The target, a transposase IS200-like domain-containing protein from candidate phyla bacteria: MPSKYVVRNFAENSYYHIFNRGVEKRDIFLGEEDYLTFIYYLSAYLLPLEKVLEKYPDLPMRLTGKSLAEEVEILAYCLMPNHFHLLLKQRTKDGISKLLKQLTNAYTLYFNQKNNRVGALMQGPFRAAEIEEDNLFIHLVRYIHLNPSFAEATEGRPATDLANYKWSSYPDYLGQSAELPSSKSKILSYFPSVGAFKGFHEDQADYAKDLDKIKHLSID

The starting design, a 65-residue minibinder: MTVEEKIEVVKKQIEEVKQAIKERDDEIDSGLISEEQSAQNDLEIFFLFLELIYLKYVLEQLQAQ

Predicted structure:
């Protein structure tokens, strides 16, 4: 069954793992500028205008007015060269669909214009899986944040230091400066300290052991 | 080129892009250009702003060295 079957009826006040990938597994981020552009769109759509203007003080007013901050909240993310993962909460039934439509349309236009392309950039509609059990959040967040560590083994990409991978929410969770601030309190509430949170991500044996818990949520 | 020289080049580029945005924005607000030219200016402002985001990021990286 296609992943669309899993999430055809989005629920309000519910949490979703969101995924998409480039057509034929192509890279959708070719350089730092592309990641920063995607993050700008996420910021413009997910932050209240006041926060957007703090982050982007030179934002022309004609480019404003697209915020879904009252409908959708981002808890974690990881942007990889040819795909992305988001952990989102929506307060409304259609918030995630509106966000992903706006984001995909805007980013595809940017990417195609910059690279003299036409047509779809993503291989299809985004995939989504609902997280219904509280005990699964920490395992999914770790899975999302660890994605760069597996890139060399699965995608032939260079290994990377997770704490310095600026295209994920992991540095933000560690208290470092972040390209996009995420809503961290729910996830951090499971840990007595940021150090414990970091130790949880570094425990490779525990990750391997607990991966089965989130198999139905890992939709790449 | 030294890090300080790179910083000055990027700062100059930032000011040039800001000015380019302002000029296009002022043209739209003037009401003296066609709808077609106004739409082209909107598109250029959009891409200039994305360039500005990147240049400011580069500046931050250089200054953190």

The site combined a helical surface (target E32, E33, L36, T37, Y40, Y41, Y110 and Q113) with the stretch from target Y56 to L63 and the loop residue K166. The binder's second helix laid mostly hydrophobic side chains across it, while charged residues from both helices paired with target D58 and R62. All structures and binding outcomes here were computed, and none was measured. Each candidate was built on the best design so far, the incumbent, and compared with it.

The first candidate combined K6E, Y54F and K56T, and it ranked worse. Binder position 6, in the first helix, had no steady contact either way. In the second helix, F54 lost the tyrosine's packing on target E33, and T56 traded a salt bridge with target D58 for contacts with target K55 and Y56, including a hydrogen bond to the latter. The pose also changed, and no single swap could be blamed.

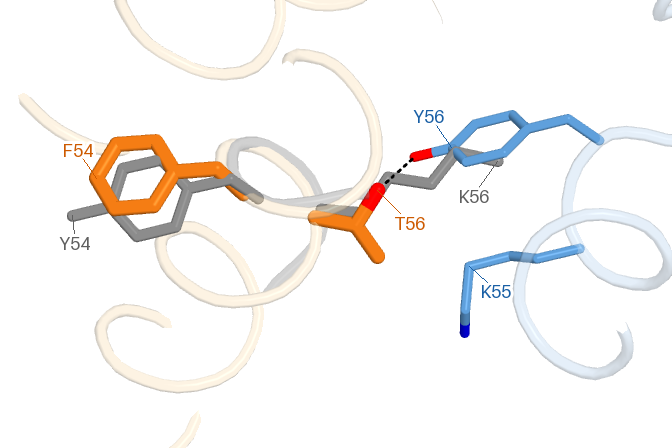
K56T and Y54F near target K55 and Y56, with the old binder laid onto the new pose; old side chains are gray, new ones orange and target residues blue. The close-ups each come from a single predicted structure, whose polar contacts are dashed; the description keeps to bonds found in a majority of the models.

With K18S, L52P and I53L, predicted binding was greatly reduced. Binder K18 and L52 had both engaged target D58, and I53 had rested on target Y40 and Y56. The candidate had no reliable pose to inspect. Losing the lysine's charge or distorting the second helix with proline could each have contributed.

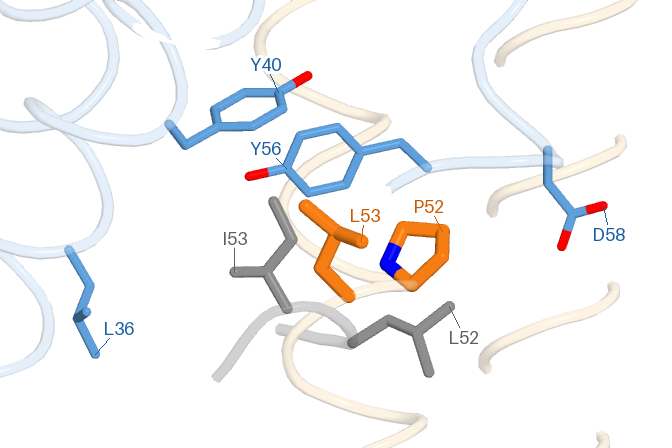
I53L and L52P with target L36, Y40, Y56 and D58.

Y54N alone was predicted to be strongly deleterious. The asparagine made no lasting contact where tyrosine had lain against target E33. The binder shifted, losing the K18 and D42 salt bridges to target D58 and R62 and F49's packing on target Y40, while making new contacts with target P60, R62 and Q113. The tyrosine probably helped seat the helix.

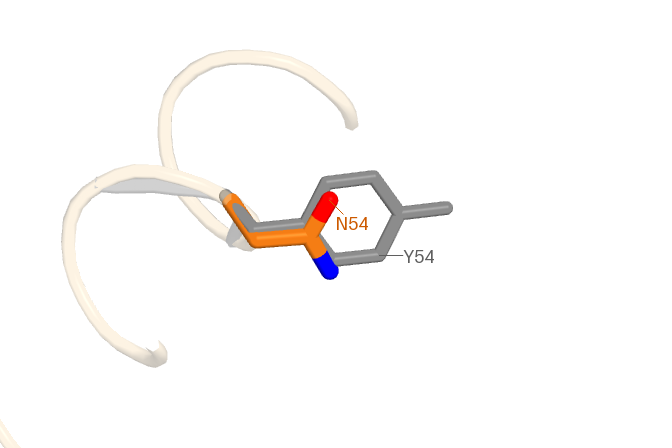
Y54N with the old binder laid onto the new pose and no target residue near enough to draw.

For L50K with L52M, predicted binding was essentially unchanged. Binder L50 had packed against target T37, Y40 and Y110, whereas the lysine paired with target E33, perhaps compensating. M52 only grazed target D58. The pose shifted and shed the same two salt bridges as with Y54N, so their loss was not always costly.

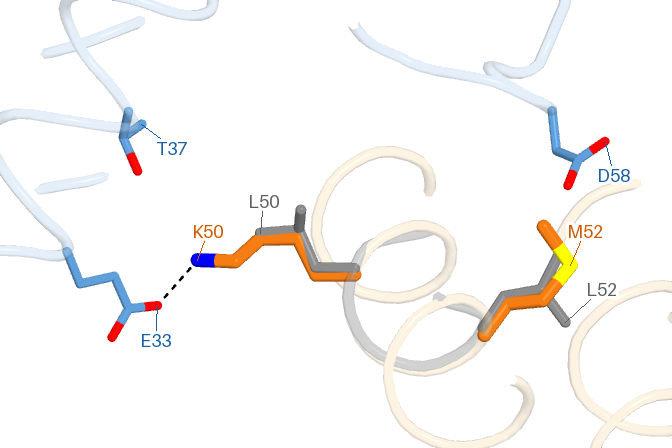
L50K and L52M near target E33, T37 and D58, with the old binder laid onto the new pose.

Q61N was predicted to be neutral. Near the end of the second helix, the glutamine had just brushed target K166, so there was little for the shorter asparagine to lose.

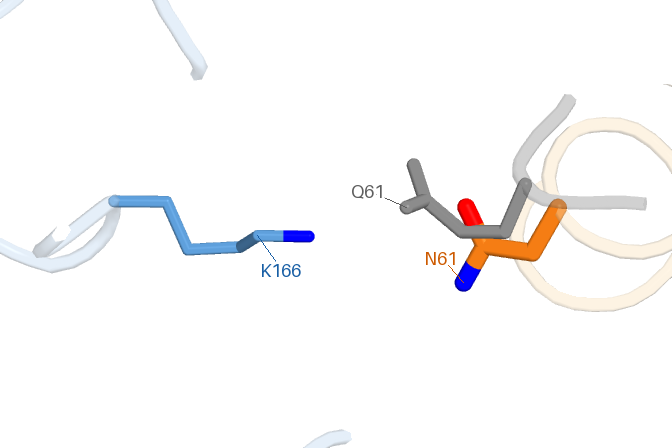
Q61N beside target K166.

The predicted effect of E51R with Q61E was positive, and this candidate became the incumbent. Binder position 51 only skimmed target E33 before and after, as did position 61 with target K166, so direct contacts did not explain the gain. Electrostatics might: an acid near an acid became a base, and a neutral amide near a lysine became an acid.

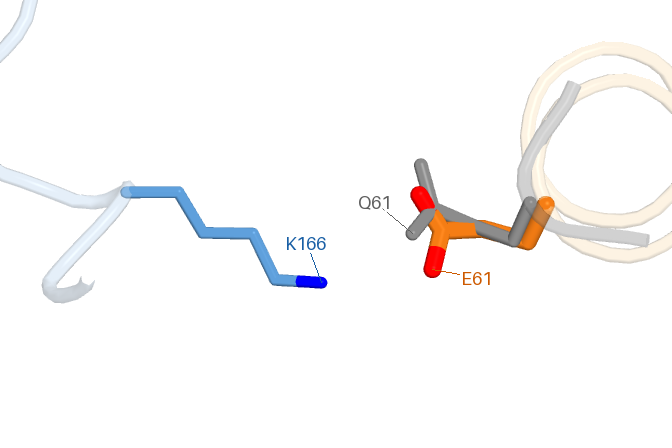
Q61E beside target K166.

I45L with K56L ranked far worse. Binder L45 kept the isoleucine's packing on target P60 and L63 and added R62, but L56 could not replace the lysine's salt bridge with target D58. The bridges from binder K18 and D42 went too. Leaving D58 without either lysine was a plausible cause, though the swaps were not separated.

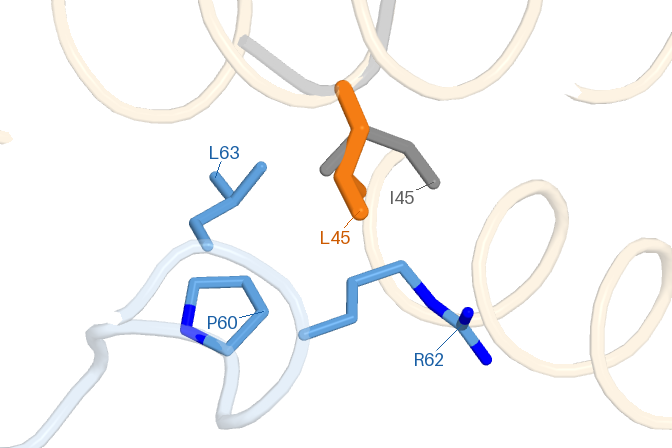
I45L with target P60, R62 and L63.

Combining F47W and L52Y had a large negative predicted effect. Binder W47 sat on target Y110 and Q113 just as the phenylalanine had. Y52 kept the packing on target D58 and added a hydrogen bond, but binder K56 lost its salt bridge to that residue. The bulkier tyrosine may have displaced the lysine, although the tryptophan could also have mattered.

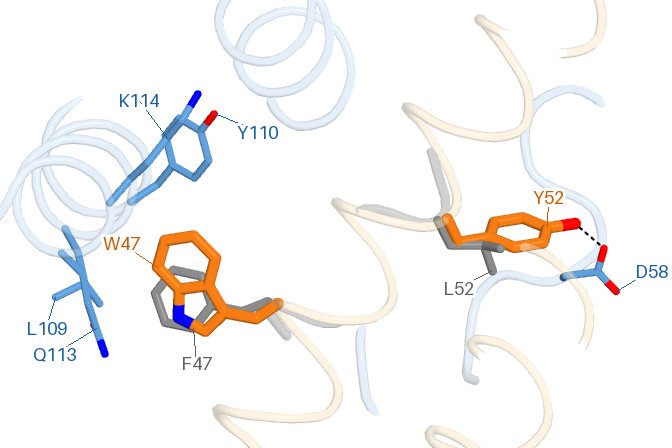
F47W and L52Y with target D58, L109, Y110, Q113 and K114.

Predicted binding was sharply reduced by Y54T, K56Y and E61Q together. No dependable pose emerged. The swaps removed the ring that had lain on target E33, the lysine paired with target D58 and the acid near target K166. The first two positions had also featured in earlier losses, making them the likelier culprits.

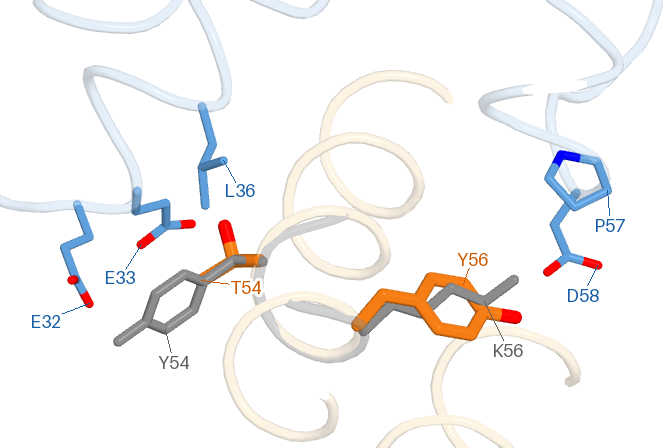
Y54T and K56Y laid onto the earlier design's pose, with target E32, E33, L36, P57 and D58.

On its own, Y57N ranked much worse. Binder Y57, late in the second helix, had hydrogen-bonded to target E32 and K166 while packing on E32 and L36. Asparagine held none of these contacts. The spot appeared to need tyrosine's reach, with a ring for packing and a polar tip.

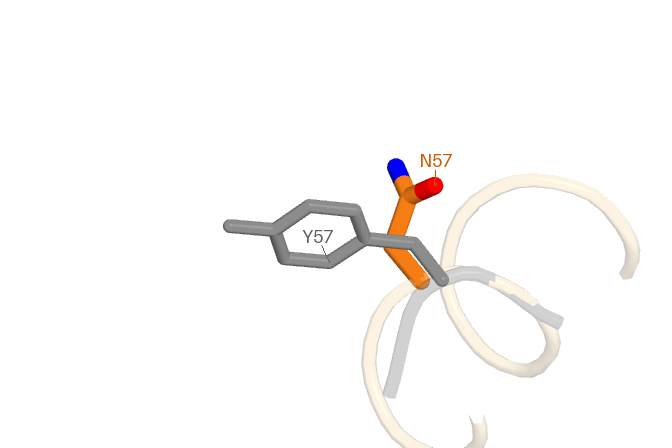
Y57N with the old binder laid onto the new pose and no target residue within drawing range.

F47L left predicted binding about where it was. The leucine kept contact with target Q113 and gave up target Y110, suggesting that an aromatic ring was optional at this position of the second helix.

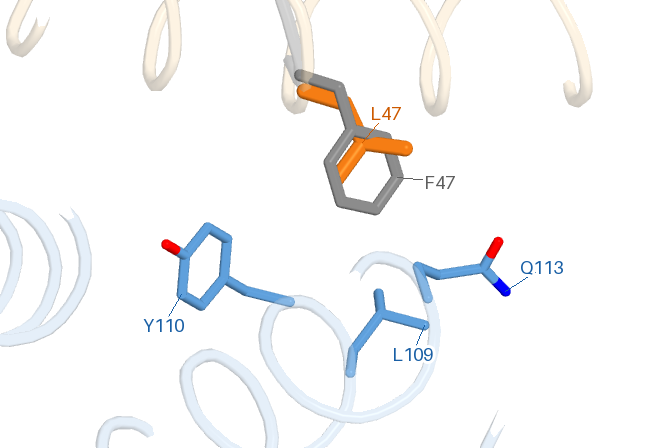
F47L with target L109, Y110 and Q113.

Pairing I28Y with F47L was predicted to be deleterious. Binder L47 behaved as before, and Y28, in the first helix, still packed on target R62. Binder F46 gained target L63, but D29 and D42 lost their salt bridges to R62, and K18 lost its bridge to target D58. Since F47L alone was neutral, I28Y was the likely cause, perhaps by crowding the arginine.

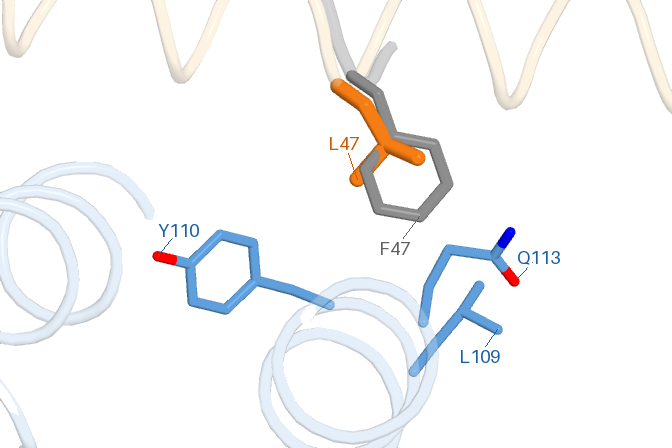
F47L with target L109, Y110 and Q113.

I21M improved predicted binding and was carried forward. In the first helix, the isoleucine had grazed target P60, and the methionine lightly touched both P60 and D58. Binder F46 gained packing on target Y40 and L63, and D42 on L63, while the K18 and D29 salt bridges and I28's packing were lost. The flexible side chain may have let the binder settle differently, but the contacts gave no clear explanation.

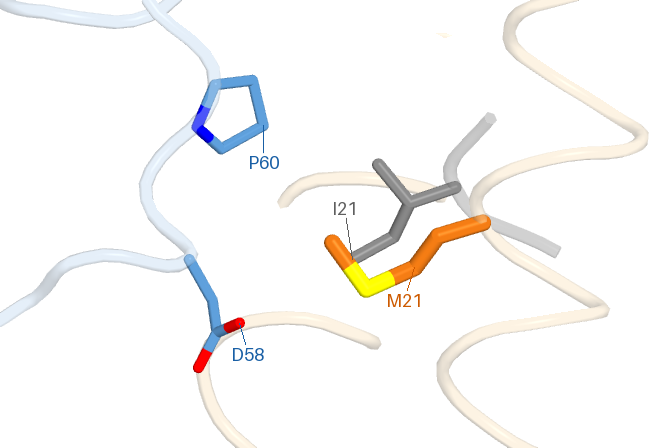
I21M with target D58 and P60.

D25E with I33V ranked about the same as the incumbent. Binder E25 dropped the aspartate's salt bridge with target R62 and merely brushed P60, against which binder M21 now packed. Binder position 33, in the loop, stayed out of steady contact. This one bridge seemed dispensable.

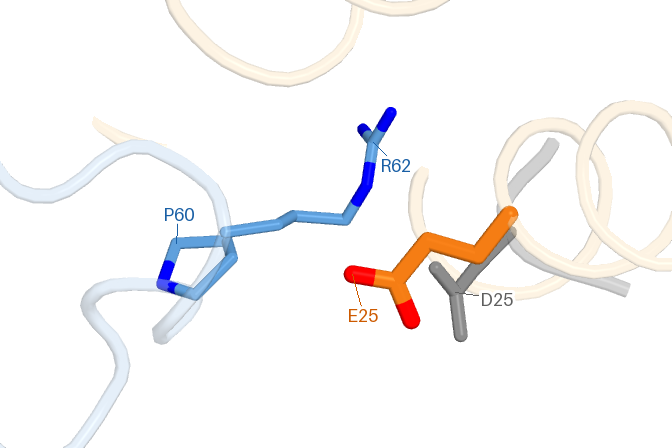
D25E with target P60 and R62.

The candidate carrying V10T, E27Q and L50P ranked better and took over as incumbent. Neither first-helix position, 10 or 27, had a steady target contact. Binder P50 kept the packing on target T37 and Y110 but not Y40. Binder K18 regained target D58, and I28 and D29 regained target R62. Lost were D42's packing on target L63, F46's on target Y40 and a salt bridge that E61 had formed with target K166. Proline usually strains a helix, yet here its compact ring or a small bend may have helped the fit. The credit could not be assigned to it alone.

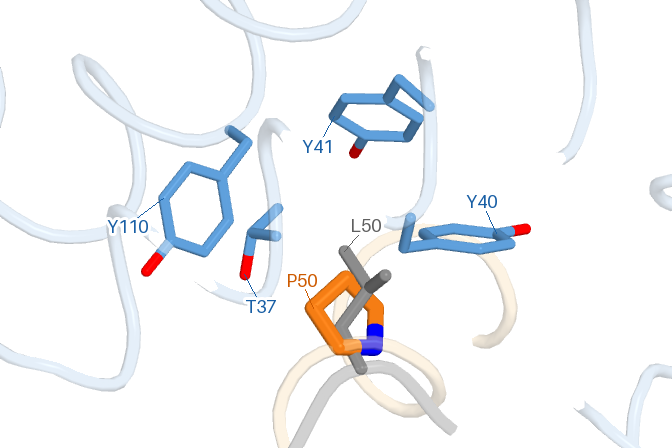
L50P with target T37, Y40, Y41 and Y110.

For R51M with L52V, the predicted effect was negative. Binder R51 had by then formed a salt bridge with target E33, which methionine could not make. The shorter V52 hardly reached target D58, though binder K18 added packing there. Either the lost charge or the lost reach could have been responsible.

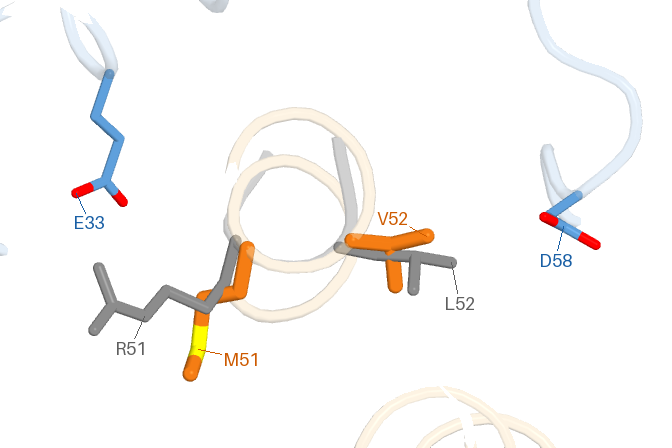
R51M and L52V with target E33 and D58.

D25E with R51K was predicted to be neutral. This time binder E25 kept the salt bridge with target R62 and packed against it, while K51 made only glancing contact with target E33. Binder E61 paired with target K166 but also neared the like-charged E32, and I45 lost target P60. A positive charge at position 51 may have mattered more than the bridge itself.

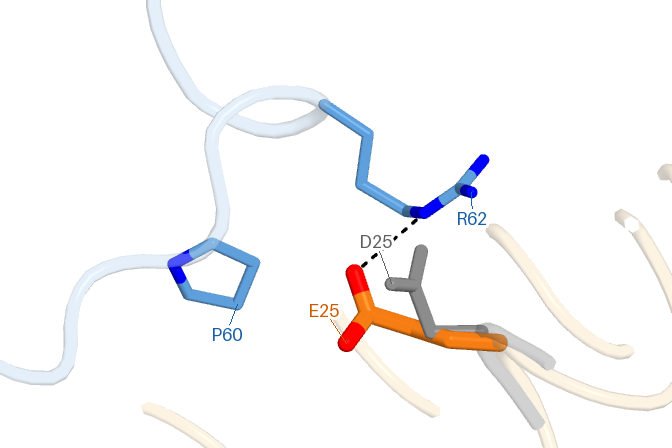
D25E with target P60 and R62.

The best design overall carried V10T, I21M, E27Q, L50P, E51R and Q61E. It ranked far better than the start and had a confidently predicted interface: MTVEEKIEVTKKQIEEVKQAMKERDDQIDSGLISEEQSAQNDLEIFFLFPRLIYLKYVLEELQAQ

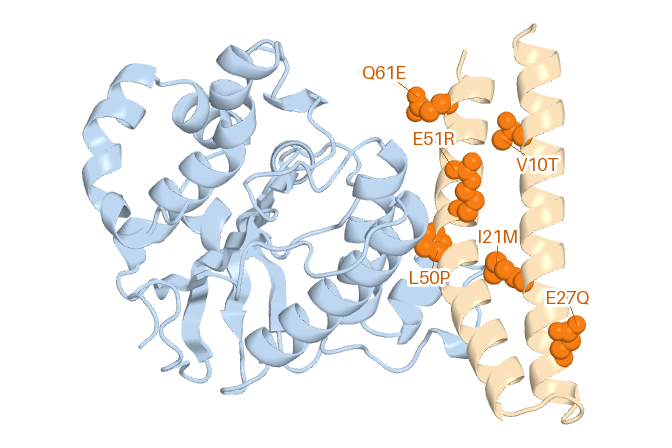
The final complex, with the target pale blue, the binder pale orange and side chains that differ from the start as orange spheres.

For this target, the predictions favored a largely hydrophobic second helix bordered by complementary charges. Binder Y54, against target E32 and E33, and Y57, reaching target E32, L36 and K166, had the clearest support, since asparagine at either was very costly. Binder F46, F49 and I53 covered the surface around target Y40, Y41, Y56 and Y110, although F46 and F49 were never varied and I53 never alone. Position 47 accepted phenylalanine or leucine, and the best design had proline at 50 and methionine at 21.

Among the charges, the predictions favored lysine at binder position 56 for target D58, with leucine nearby at 52. Every candidate that replaced K56 ranked worse, though always alongside other swaps. They also favored a base at 51 near target E33, possibly an acid at 61 near target K166, and acids at 25, 29 and 42 around target R62, where individual bridges could come and go. The changes to avoid were shrinking either tyrosine, leaving target D58 without a positive partner and, more tentatively, putting bulky rings at binder positions 28 or 52.